The target was a bacterial permease of the major facilitator superfamily (MFS), or possibly one domain of it.

Target sequence: MNTDSNDARSENPEVVIPKEKAVFRLDANGCWHNQGGRFRNKKIIDFFHASIRKDARGYFLRQNRGNCVERVYFPYEDTALFVFNVIPGTPLELVLNTGKRLPLEPRKLFVQNDSLYVADGEQRVKFTERSLMAISGLMTFENENYFITQAGRKYPIAKR

The design began as a 76-residue minibinder: GKVYIDDDGNLVIIDEDGNVYKKPASEIDEDFFLPEDVLDLKELLKNSDVYVEKDDDIYTIYFLTSSGVIYILLVR

Co-folded model of the target and the binder:
């Protein structure tokens, strides 16, 4: 749609690195891997997550190499976006792996294949086990449906 | 861990257990984070924060440059 979907007045050319050439992948639990195994260094992990962007072709890591900007598309198992932390408040604030913050809107939650997600526009954002545990005290399960309570109101969580 | 190029042109990796990997840099078959056309290892080491992970017989070396670019080198 809009002219500068890539933000920018960037003066450097963009280089597309197709998914088939990526030497890393993102698993269903939000962990990065290469041929040597799972990434363990926190600074590298944080930097990978913070670099995730999306366009019409999919999810990519954006890297500024000084003389160009690379879009490195990568394989992922379920979602590329995750809720990593939940900050108390009214409403609760969700902190994504990318650093983006979203208010918790119960109507945007859904359960699929025993995992919890939140919709952010057309994007699926998956709760990790840790972030799910952080909100589990607000959730109930009744008549095979999940519910969440926020600000004194109880909302059903959609099944998809 | 510690990673450098020695005076003879070898890539040297010293892990936290004191084990030493040493191989001429010209002989390393590298899997870099794309694009593959970039790399003078000595310059990359000079200009990057470097992190080393070992699993089995594979070292994974991450380079985080000051401009925010990440390169990955896998060495066996």
């Amino acid at each position: 749609m809009n002219t500068d979907s890539n933000d920018a007045r960037s003066e450097n050319p963009e280089v597309v690195i197709p998914k088939e050439k990526a030497v890393f992948r993102l698993d269903a639990n939000g962990c990065w891997h290469n041929q040597g195994g799972r990434f363990r260094n926190k600074k590298i992990i944080d930097f990978f997550h913070a670099s995730i962007r999306k366009d019409a072709r999919g999810y990519f890591l954006r890297q500024n190499r000084g003389n160009c900007v690379e879009r490195v598309y990568f394989p992922y198992e379920d979602t590329a976006l995750f809720v990593f932390n939940v900050i108390p408040g009214t409403p609760l604030e969700l902190v994504l792996n990318t650093g983006k913050r979203l208010p918790l809107e119960p109507r945007k939650l859904f359960v699929q294949n025993d995992s919890l997600y939140v919709a952010d526009g057309e994007q699926r954002v998956k709760f990790t086990e840790r972030s799910l545990m952080a909100i589990s005290g607000l959730m109930t399960f009744e008549n095979e449906n999940y519910f969440i309570t926020q600000a004194g109101r109880k909302y059903p969580i959609a099944k998809r | 861990g510690k990673v450098y190029i020695d005076d003879d042109g070898n890539l040297v990796i010293i892990d936290e257990d004191g084990n030493v990997y040493k191989k001429p840099a010209s002989e390393i078959d590298e899997d870099f984070f794309l694009p593959e056309d970039v790399l003078d290892l000595k310059e990359l080491l000079k200009n990057s924060d470097v992190y080393v992970e070992k699993d089995d017989d594979i070292y994974t070396i991450y380079f985080l440059t000051s401009s925010g670019v990440i390169y990955i080198l896998l060495v066996r």

The site on the target included a glycine-containing loop from Gln35 to Asn41, a helical patch bearing Lys43, Ile44, Phe47 and Phe48, and a strand and loop from Gln63 to Gly66. All structures and outcomes here came from a computational model and remain unverified by measurement. Each trial altered the best design so far, the incumbent, and was judged against it.

Trial 1 changed the binder's aspartate 31 to serine and tyrosine 62 to serine. Asp31, in a loop, had no steady contact, while Tyr62, on strand 5, lay against target Phe39 and Ile44. The model said the pair weakened the interface. The variant could not be placed reliably. Losing a ring from a hydrophobic patch was the likelier cause, though neither mutation was tested alone.

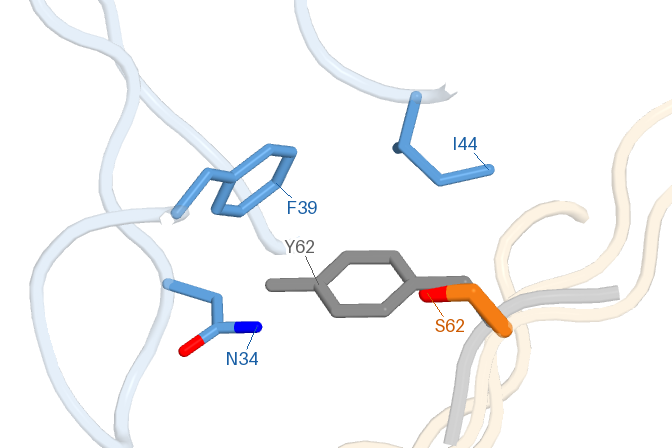
Tyrosine 62 to serine near target Asn34, Phe39 and Ile44, with the old side chain gray, the new one orange and target residues blue. Throughout, dashed lines are the polar contacts of just the one model drawn; a bond that most other predictions lack is treated as absent in the text.

Trial 2 changed tyrosine 62 to glutamate and serine 67 to glutamate. Tyr62 covered target Phe39 and Ile44, and Ser67, in a loop, grazed target Asn64. The variant was expected to bind less tightly than the incumbent. Its position was uncertain. A carboxylate would be costly to bury on that nonpolar surface, but either glutamate could have contributed.

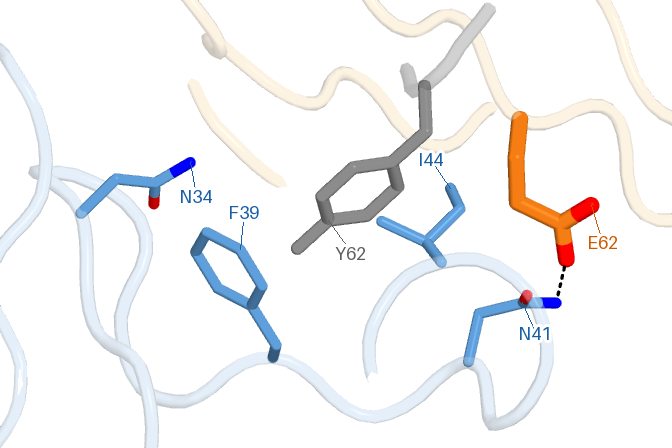
Tyrosine 62 to glutamate, with target Asn34, Phe39, Asn41 and Ile44.

Trial 3 changed tyrosine 51 to serine on strand 4, where the ring rested on target Asn41, Lys43 and Ile44. With this mutation, the binder appeared in the model to bind less tightly. No dependable pose emerged. Serine was probably too small to cover the isoleucine and the lysine's hydrocarbon stem.

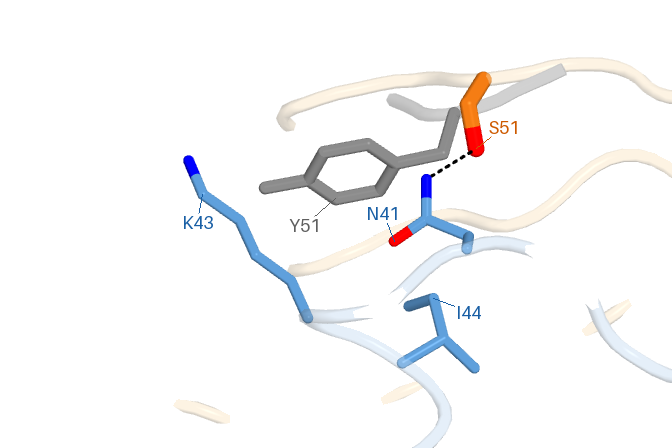
Tyrosine 51 to serine, with target Asn41, Lys43 and Ile44.

Trial 4 changed leucine 74 to histidine on strand 6. The leucine sat against target Asn34 and Gln35. Predicted engagement of the target waned. The model settled on no clear arrangement, but a flat, polar ring may have fitted worse than a branched hydrocarbon, even beside polar residues.

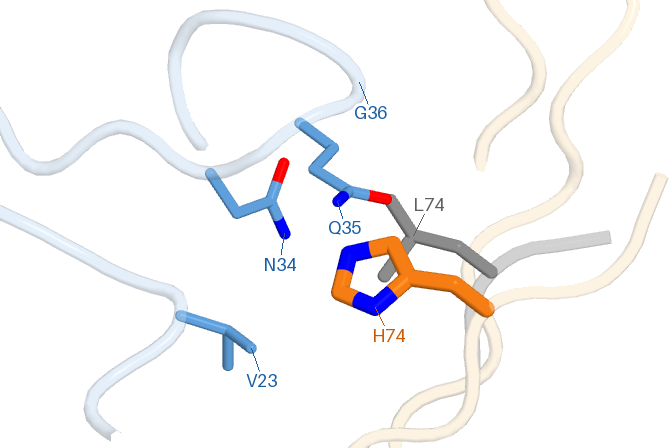
Leucine 74 to histidine, with target Val23, Asn34, Gln35 and Gly36.

Trial 5 changed proline 35 to tyrosine and tyrosine 51 to leucine. Pro35, in a loop, brushed target Arg65, and Tyr51 met target Asn41, Lys43 and Ile44. The model said these mutations weakened the interface. Placement was again unreliable. Leucine may have lacked the breadth of a ring, although added bulk at position 35 could also have interfered.

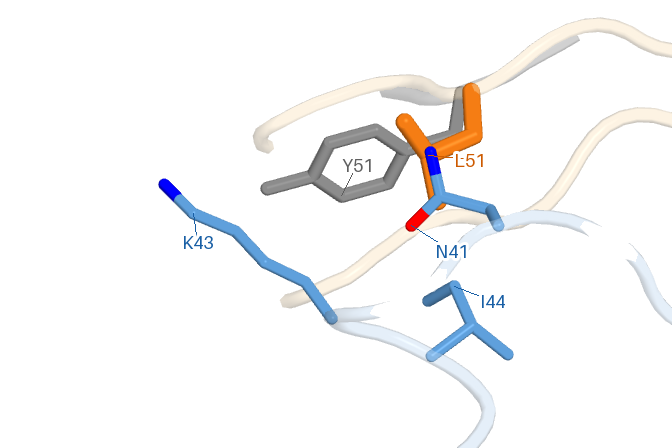
Tyrosine 51 to leucine, with the variant laid onto the earlier design's pose beside target Asn41, Lys43 and Ile44.

Trial 6 changed isoleucine 58 to threonine and leucine 74 to glycine. Ile58, on strand 5, leaned on target Gly36, and Leu74 on target Asn34 and Gln35. The variant was expected to bind less tightly than the incumbent. It had no trustworthy pose. Both mutations removed nonpolar surface from the same stretch of the site, which plausibly loosened the fit.

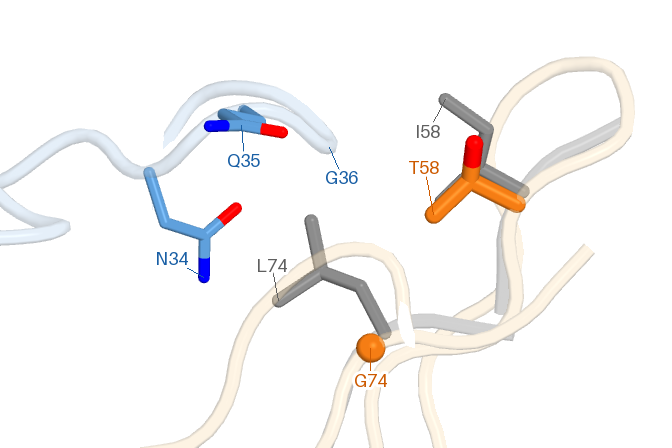
Leucine 74 to glycine and isoleucine 58 to threonine, with target Asn34, Gln35 and Gly36.

Trial 7 changed glutamate 36 to tyrosine and aspartate 55 to asparagine. Glu36, in a loop, had no consistent partner, and Asp55, on strand 4, skimmed target Gly36, Gly37 and Arg40. With both mutations, the binder appeared in the model to bind more tightly, and it became the incumbent. Asn55 rested on target Gly36 and hydrogen-bonded to its backbone and to Arg40. Binder Tyr36 just reached target Glu70, and binder Thr60 gained a hydrogen bond to target Asn34. An amide can donate to a backbone carbonyl where a carboxylate cannot, which may have helped, but the two mutations were not separated.

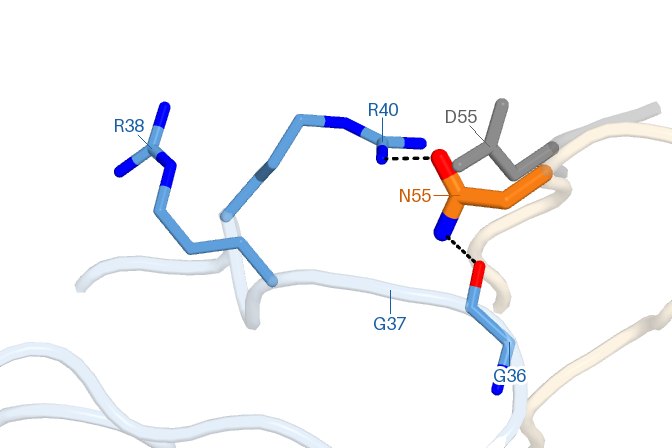
Aspartate 55 to asparagine, with target Gly36, Gly37, Arg38 and Arg40.

Trial 8 changed valine 69 to glycine on strand 6, where the valine pressed on target Arg65. Predicted engagement intensified, and the mutation was carried forward. Gly69 only brushed target Phe47, Gln63, Asn64 and Arg65, but its neighbours gained. Ser67 hydrogen-bonded to the backbone of target Asn64, the Ile70 backbone bonded to target Arg65, and Tyr71 lay against that arginine. Removing the side chain probably let the strand settle closer. This apparently outweighed the loss of Thr60's hydrogen bond and of binder Phe33 and Asn55 packing on target Val72 and Gly36, respectively.

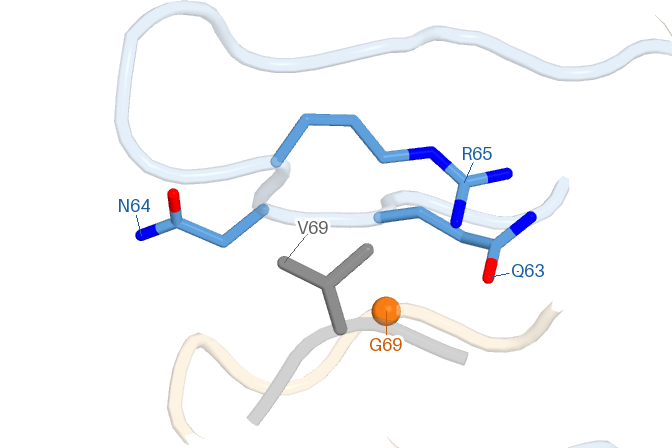
Valine 69 to glycine, with target Gln63, Asn64 and Arg65.

Trial 9 changed tyrosine 51 to glutamate and glutamate 53 to alanine, both on strand 4. Tyr51 covered target Asn41, Lys43 and Ile44, while Glu53 lay along target Arg40 and hydrogen-bonded to the backbone of Arg40 and Asn41. The model said the pair weakened the interface. The binder shifted: Glu51 took over those backbone bonds and met target Phe39, Ala53 moved to target Asn34, and binder Asp49 formed a salt bridge with target Lys43. Binder Lys54, Asn55 and Ile58 lost their holds on target Arg40 and Gly36. The target loop seemed to draw in whichever glutamate was available, at the expense of the surrounding fit.

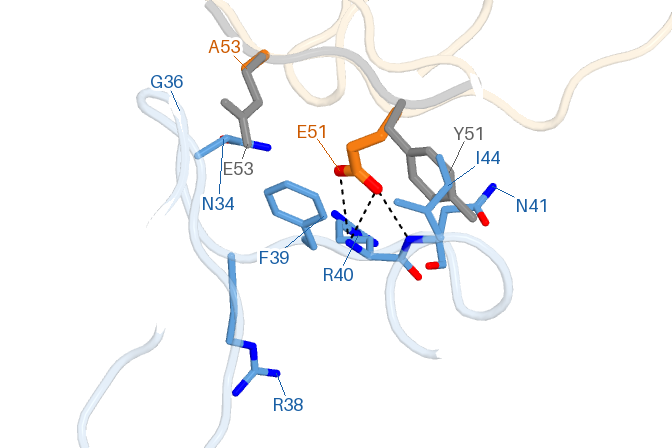
Tyrosine 51 to glutamate and glutamate 53 to alanine, with the old binder laid onto the new pose near target Phe39, Arg40, Asn41 and Ile44.

Trial 10 changed glycine 69 to alanine and isoleucine 70 to leucine. Gly69 lightly touched target Phe47 and Gln63 through Arg65. Ile70 nestled against target Ile44, Phe47 and Phe48, its backbone bonded to target Gln63 and Arg65. The variant was expected to bind less tightly than the incumbent. Ala69 rested on target Arg65, Leu70 kept everything but target Ile44, and Ser67 lost its hydrogen bond, despite new packing by binder Phe33 and Asn55. Either the added methyl or leucine's different branching could have disturbed the strand.

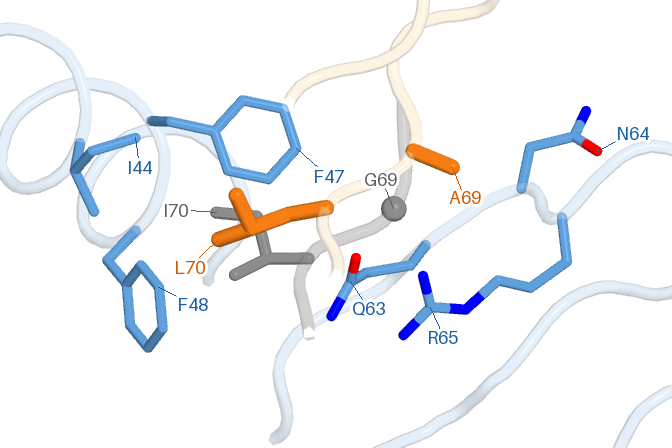
Isoleucine 70 to leucine and glycine 69 to alanine, with target Ile44, Phe47, Phe48, Gln63, Asn64 and Arg65.

Trial 11 changed glutamate 53 to histidine and tyrosine 62 to leucine. Glu53 held the backbone of target Arg40 and Asn41, and Tyr62 now hydrogen-bonded to target Asn34 besides covering Phe39 and Ile44. With these mutations, the binder appeared in the model to bind far less tightly. No credible pose remained. Losing both the carboxylate and the phenol ring probably released the target loop from two sides.

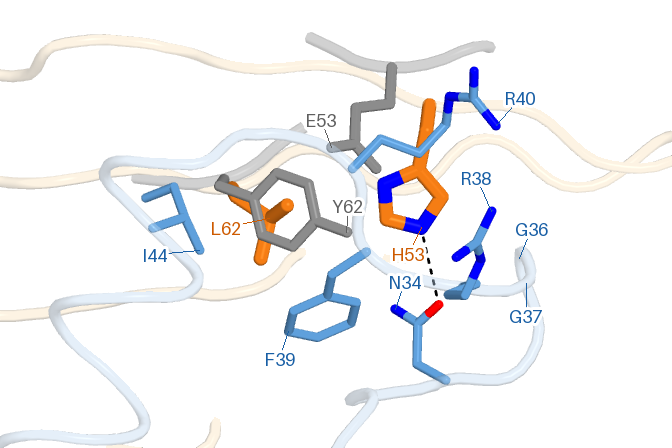
Glutamate 53 to histidine and tyrosine 62 to leucine, with target Asn34, Phe39, Arg40 and Ile44.

Trial 12 changed serine 66 to alanine and leucine 74 to lysine. Ser66, in a loop, had no lasting contact, and Leu74 lay on target Gln35. Predicted engagement waned sharply. The model could not position the variant with confidence. Lysine was the stronger suspect, since histidine and glycine there had also accompanied losses, but its effect was not isolated.

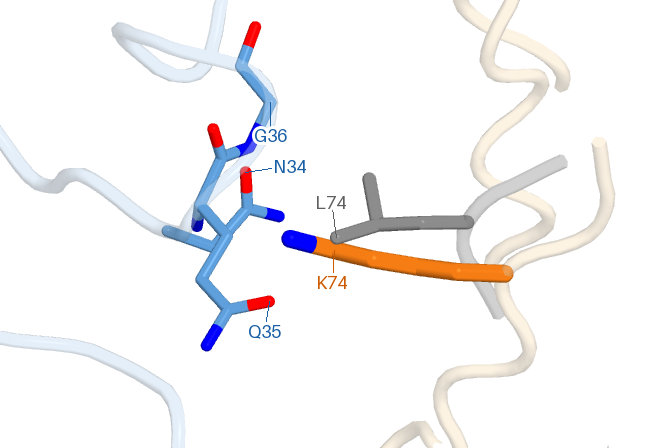
Leucine 74 to lysine, with target Asn34, Gln35 and Gly36.

Trial 13 changed serine 67 to threonine. The serine hydrogen-bonded to the backbone of target Asn64. The model said the mutation left the interface about as strong, and the incumbent stayed. Thr67 kept the bond and added packing on target Gly66. The shared hydroxyl probably mattered more than the extra methyl.

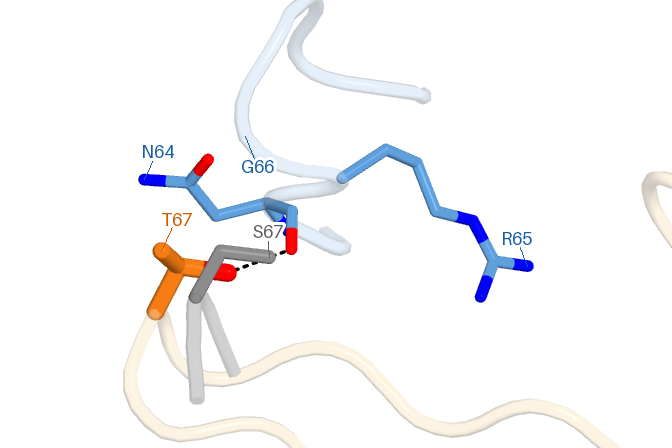
Serine 67 to threonine, with target Asn64, Arg65 and Gly66.

Trial 14 changed tyrosine 36 to phenylalanine and isoleucine 70 to leucine. Binder Tyr36 by then rested on target Glu70, and binder Ile70 on target Ile44, Phe47 and Phe48. The variant was expected to bind less tightly than the incumbent. Phe36 lay on target Arg65 instead, and new contacts from binder Tyr51, Asn55 and Thr60 did not compensate. As in trial 10, Leu70 missed target Ile44 and Ser67 lost its hydrogen bond. The repetition cast suspicion on leucine, though it was never tried alone.

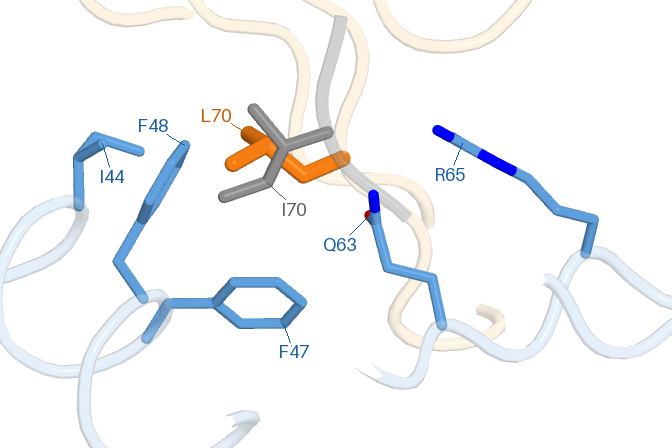
Isoleucine 70 to leucine, with target Ile44, Phe47, Phe48, Gln63 and Arg65.

Trial 15 changed isoleucine 70 to valine, at the same contact with target Ile44, Phe47 and Phe48. With valine, the binder appeared in the model to bind more tightly, and it became the incumbent. Val70 kept both phenylalanines and the backbone bonds to target Gln63 and Arg65, while binder Leu74 gained target Gly36. Valine also missed Ile44, so that loss alone could not explain the leucine results. A compact, beta-branched side chain, which favours strands, probably suited this position better.

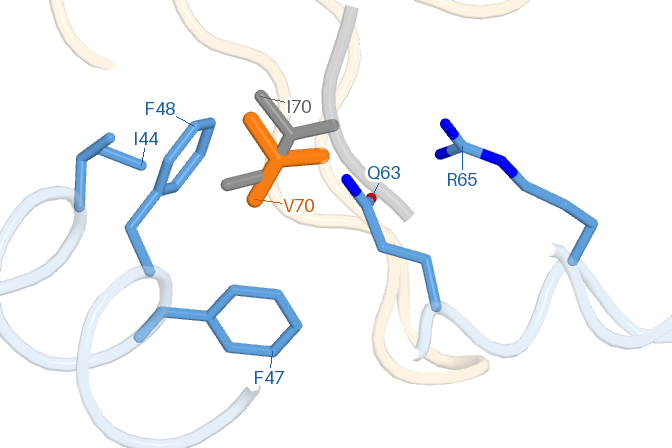
Isoleucine 70 to valine, with target Ile44, Phe47, Phe48, Gln63 and Arg65.

Trial 16 changed tyrosine 51 to phenylalanine, where the tyrosine lay across target Asn41, Lys43 and Ile44. Predicted engagement persisted essentially unchanged, and the mutation was not kept. Phe51 retained the same partners. Binder Asp49 and Leu64 picked up target Lys43, while Leu74 lost target Gly36. Set beside the serine, leucine and glutamate variants, this suggested that the ring mattered and the hydroxyl was dispensable.

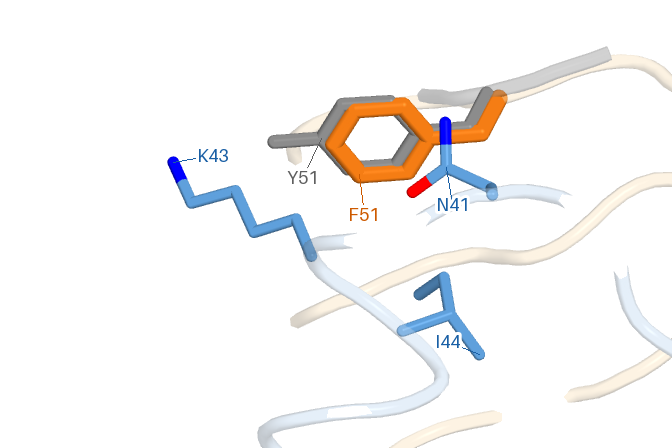
Tyrosine 51 to phenylalanine, with target Asn41, Lys43 and Ile44.

Trial 17 changed proline 35 to threonine and isoleucine 72 to threonine. Binder Pro35 now sat against target Arg65 and Val72, and binder Ile72 grazed target Asn34, Phe39 and Phe48. The model said the pair greatly strengthened the interface, and both were kept. Thr35 only brushed target Arg65, and Thr72 only target Asn34. Binder Leu34 gained packing on target Asn34 and Gln35, while Leu74 lost target Gly36. The threonines' own contacts did not explain the gain. Replacing proline may have freed the binder loop to resettle, but neither mutation could be credited alone.

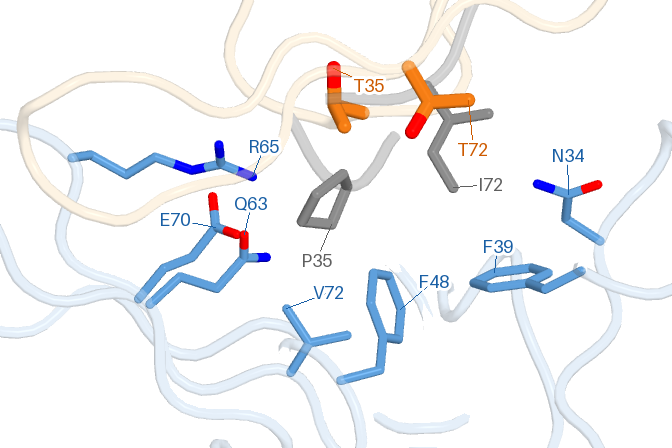
Proline 35 to threonine and isoleucine 72 to threonine, with target Asn34, Phe39, Phe48, Arg65 and Val72.

That variant was the best overall, with a confidently modelled interface and predicted binding far stronger than at the start. It carried Thr35, Tyr36, Asn55, Gly69, Val70 and Thr72 as its changes. Its Tyr36 now lay against target Ile17 and Lys21 and hydrogen-bonded to the backbone of Lys21 and Val23.

Final sequence: GKVYIDDDGNLVIIDEDGNVYKKPASEIDEDFFLTYDVLDLKELLKNSDVYVEKNDDIYTIYFLTSSGGVYTLLVR

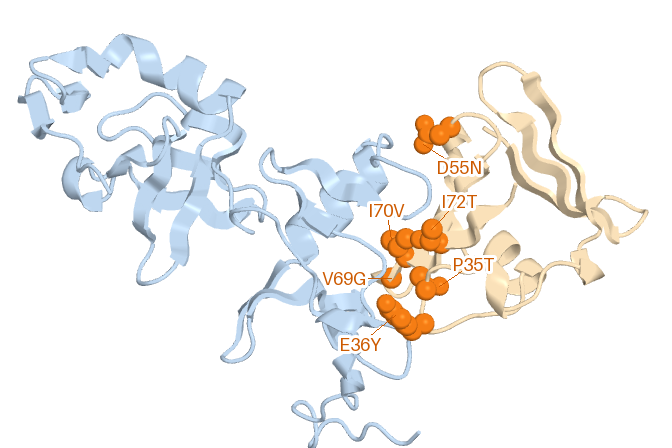
The whole final complex, with the target pale blue, the binder pale orange and side chains that differ from the start as orange spheres.

Against this target, the predictions favored nonpolar cover for the helical patch and hydrogen bonds to the exposed backbone on either side. On the binder, that meant an aromatic ring at 51 over target Lys43 and Ile44, tyrosine at 62 across target Asn34, Phe39 and Ile44, and valine at 70 against target Phe47 and Phe48, supported by Leu64. Leucines at 34 and 74 covered target Gln35. The favored polar partners were glutamate at 53 for the target's Arg40 and Asn41 backbone, asparagine at 55 for its Gly36, and serine or threonine at 67 for its Asn64. Glycine at 69 seemed to let strand 6 approach target Gln63 and Arg65. Threonines at 35 and 72 were favored as a pair, and tyrosine at 36 was supported only alongside other mutations.

The predictions argued against losing the ring at 51, placing histidine at 74, or restoring valine at 69. On evidence from paired mutations only, they also disfavored replacing Glu53 or Tyr62, using leucine at 70, and putting glycine or lysine at 74.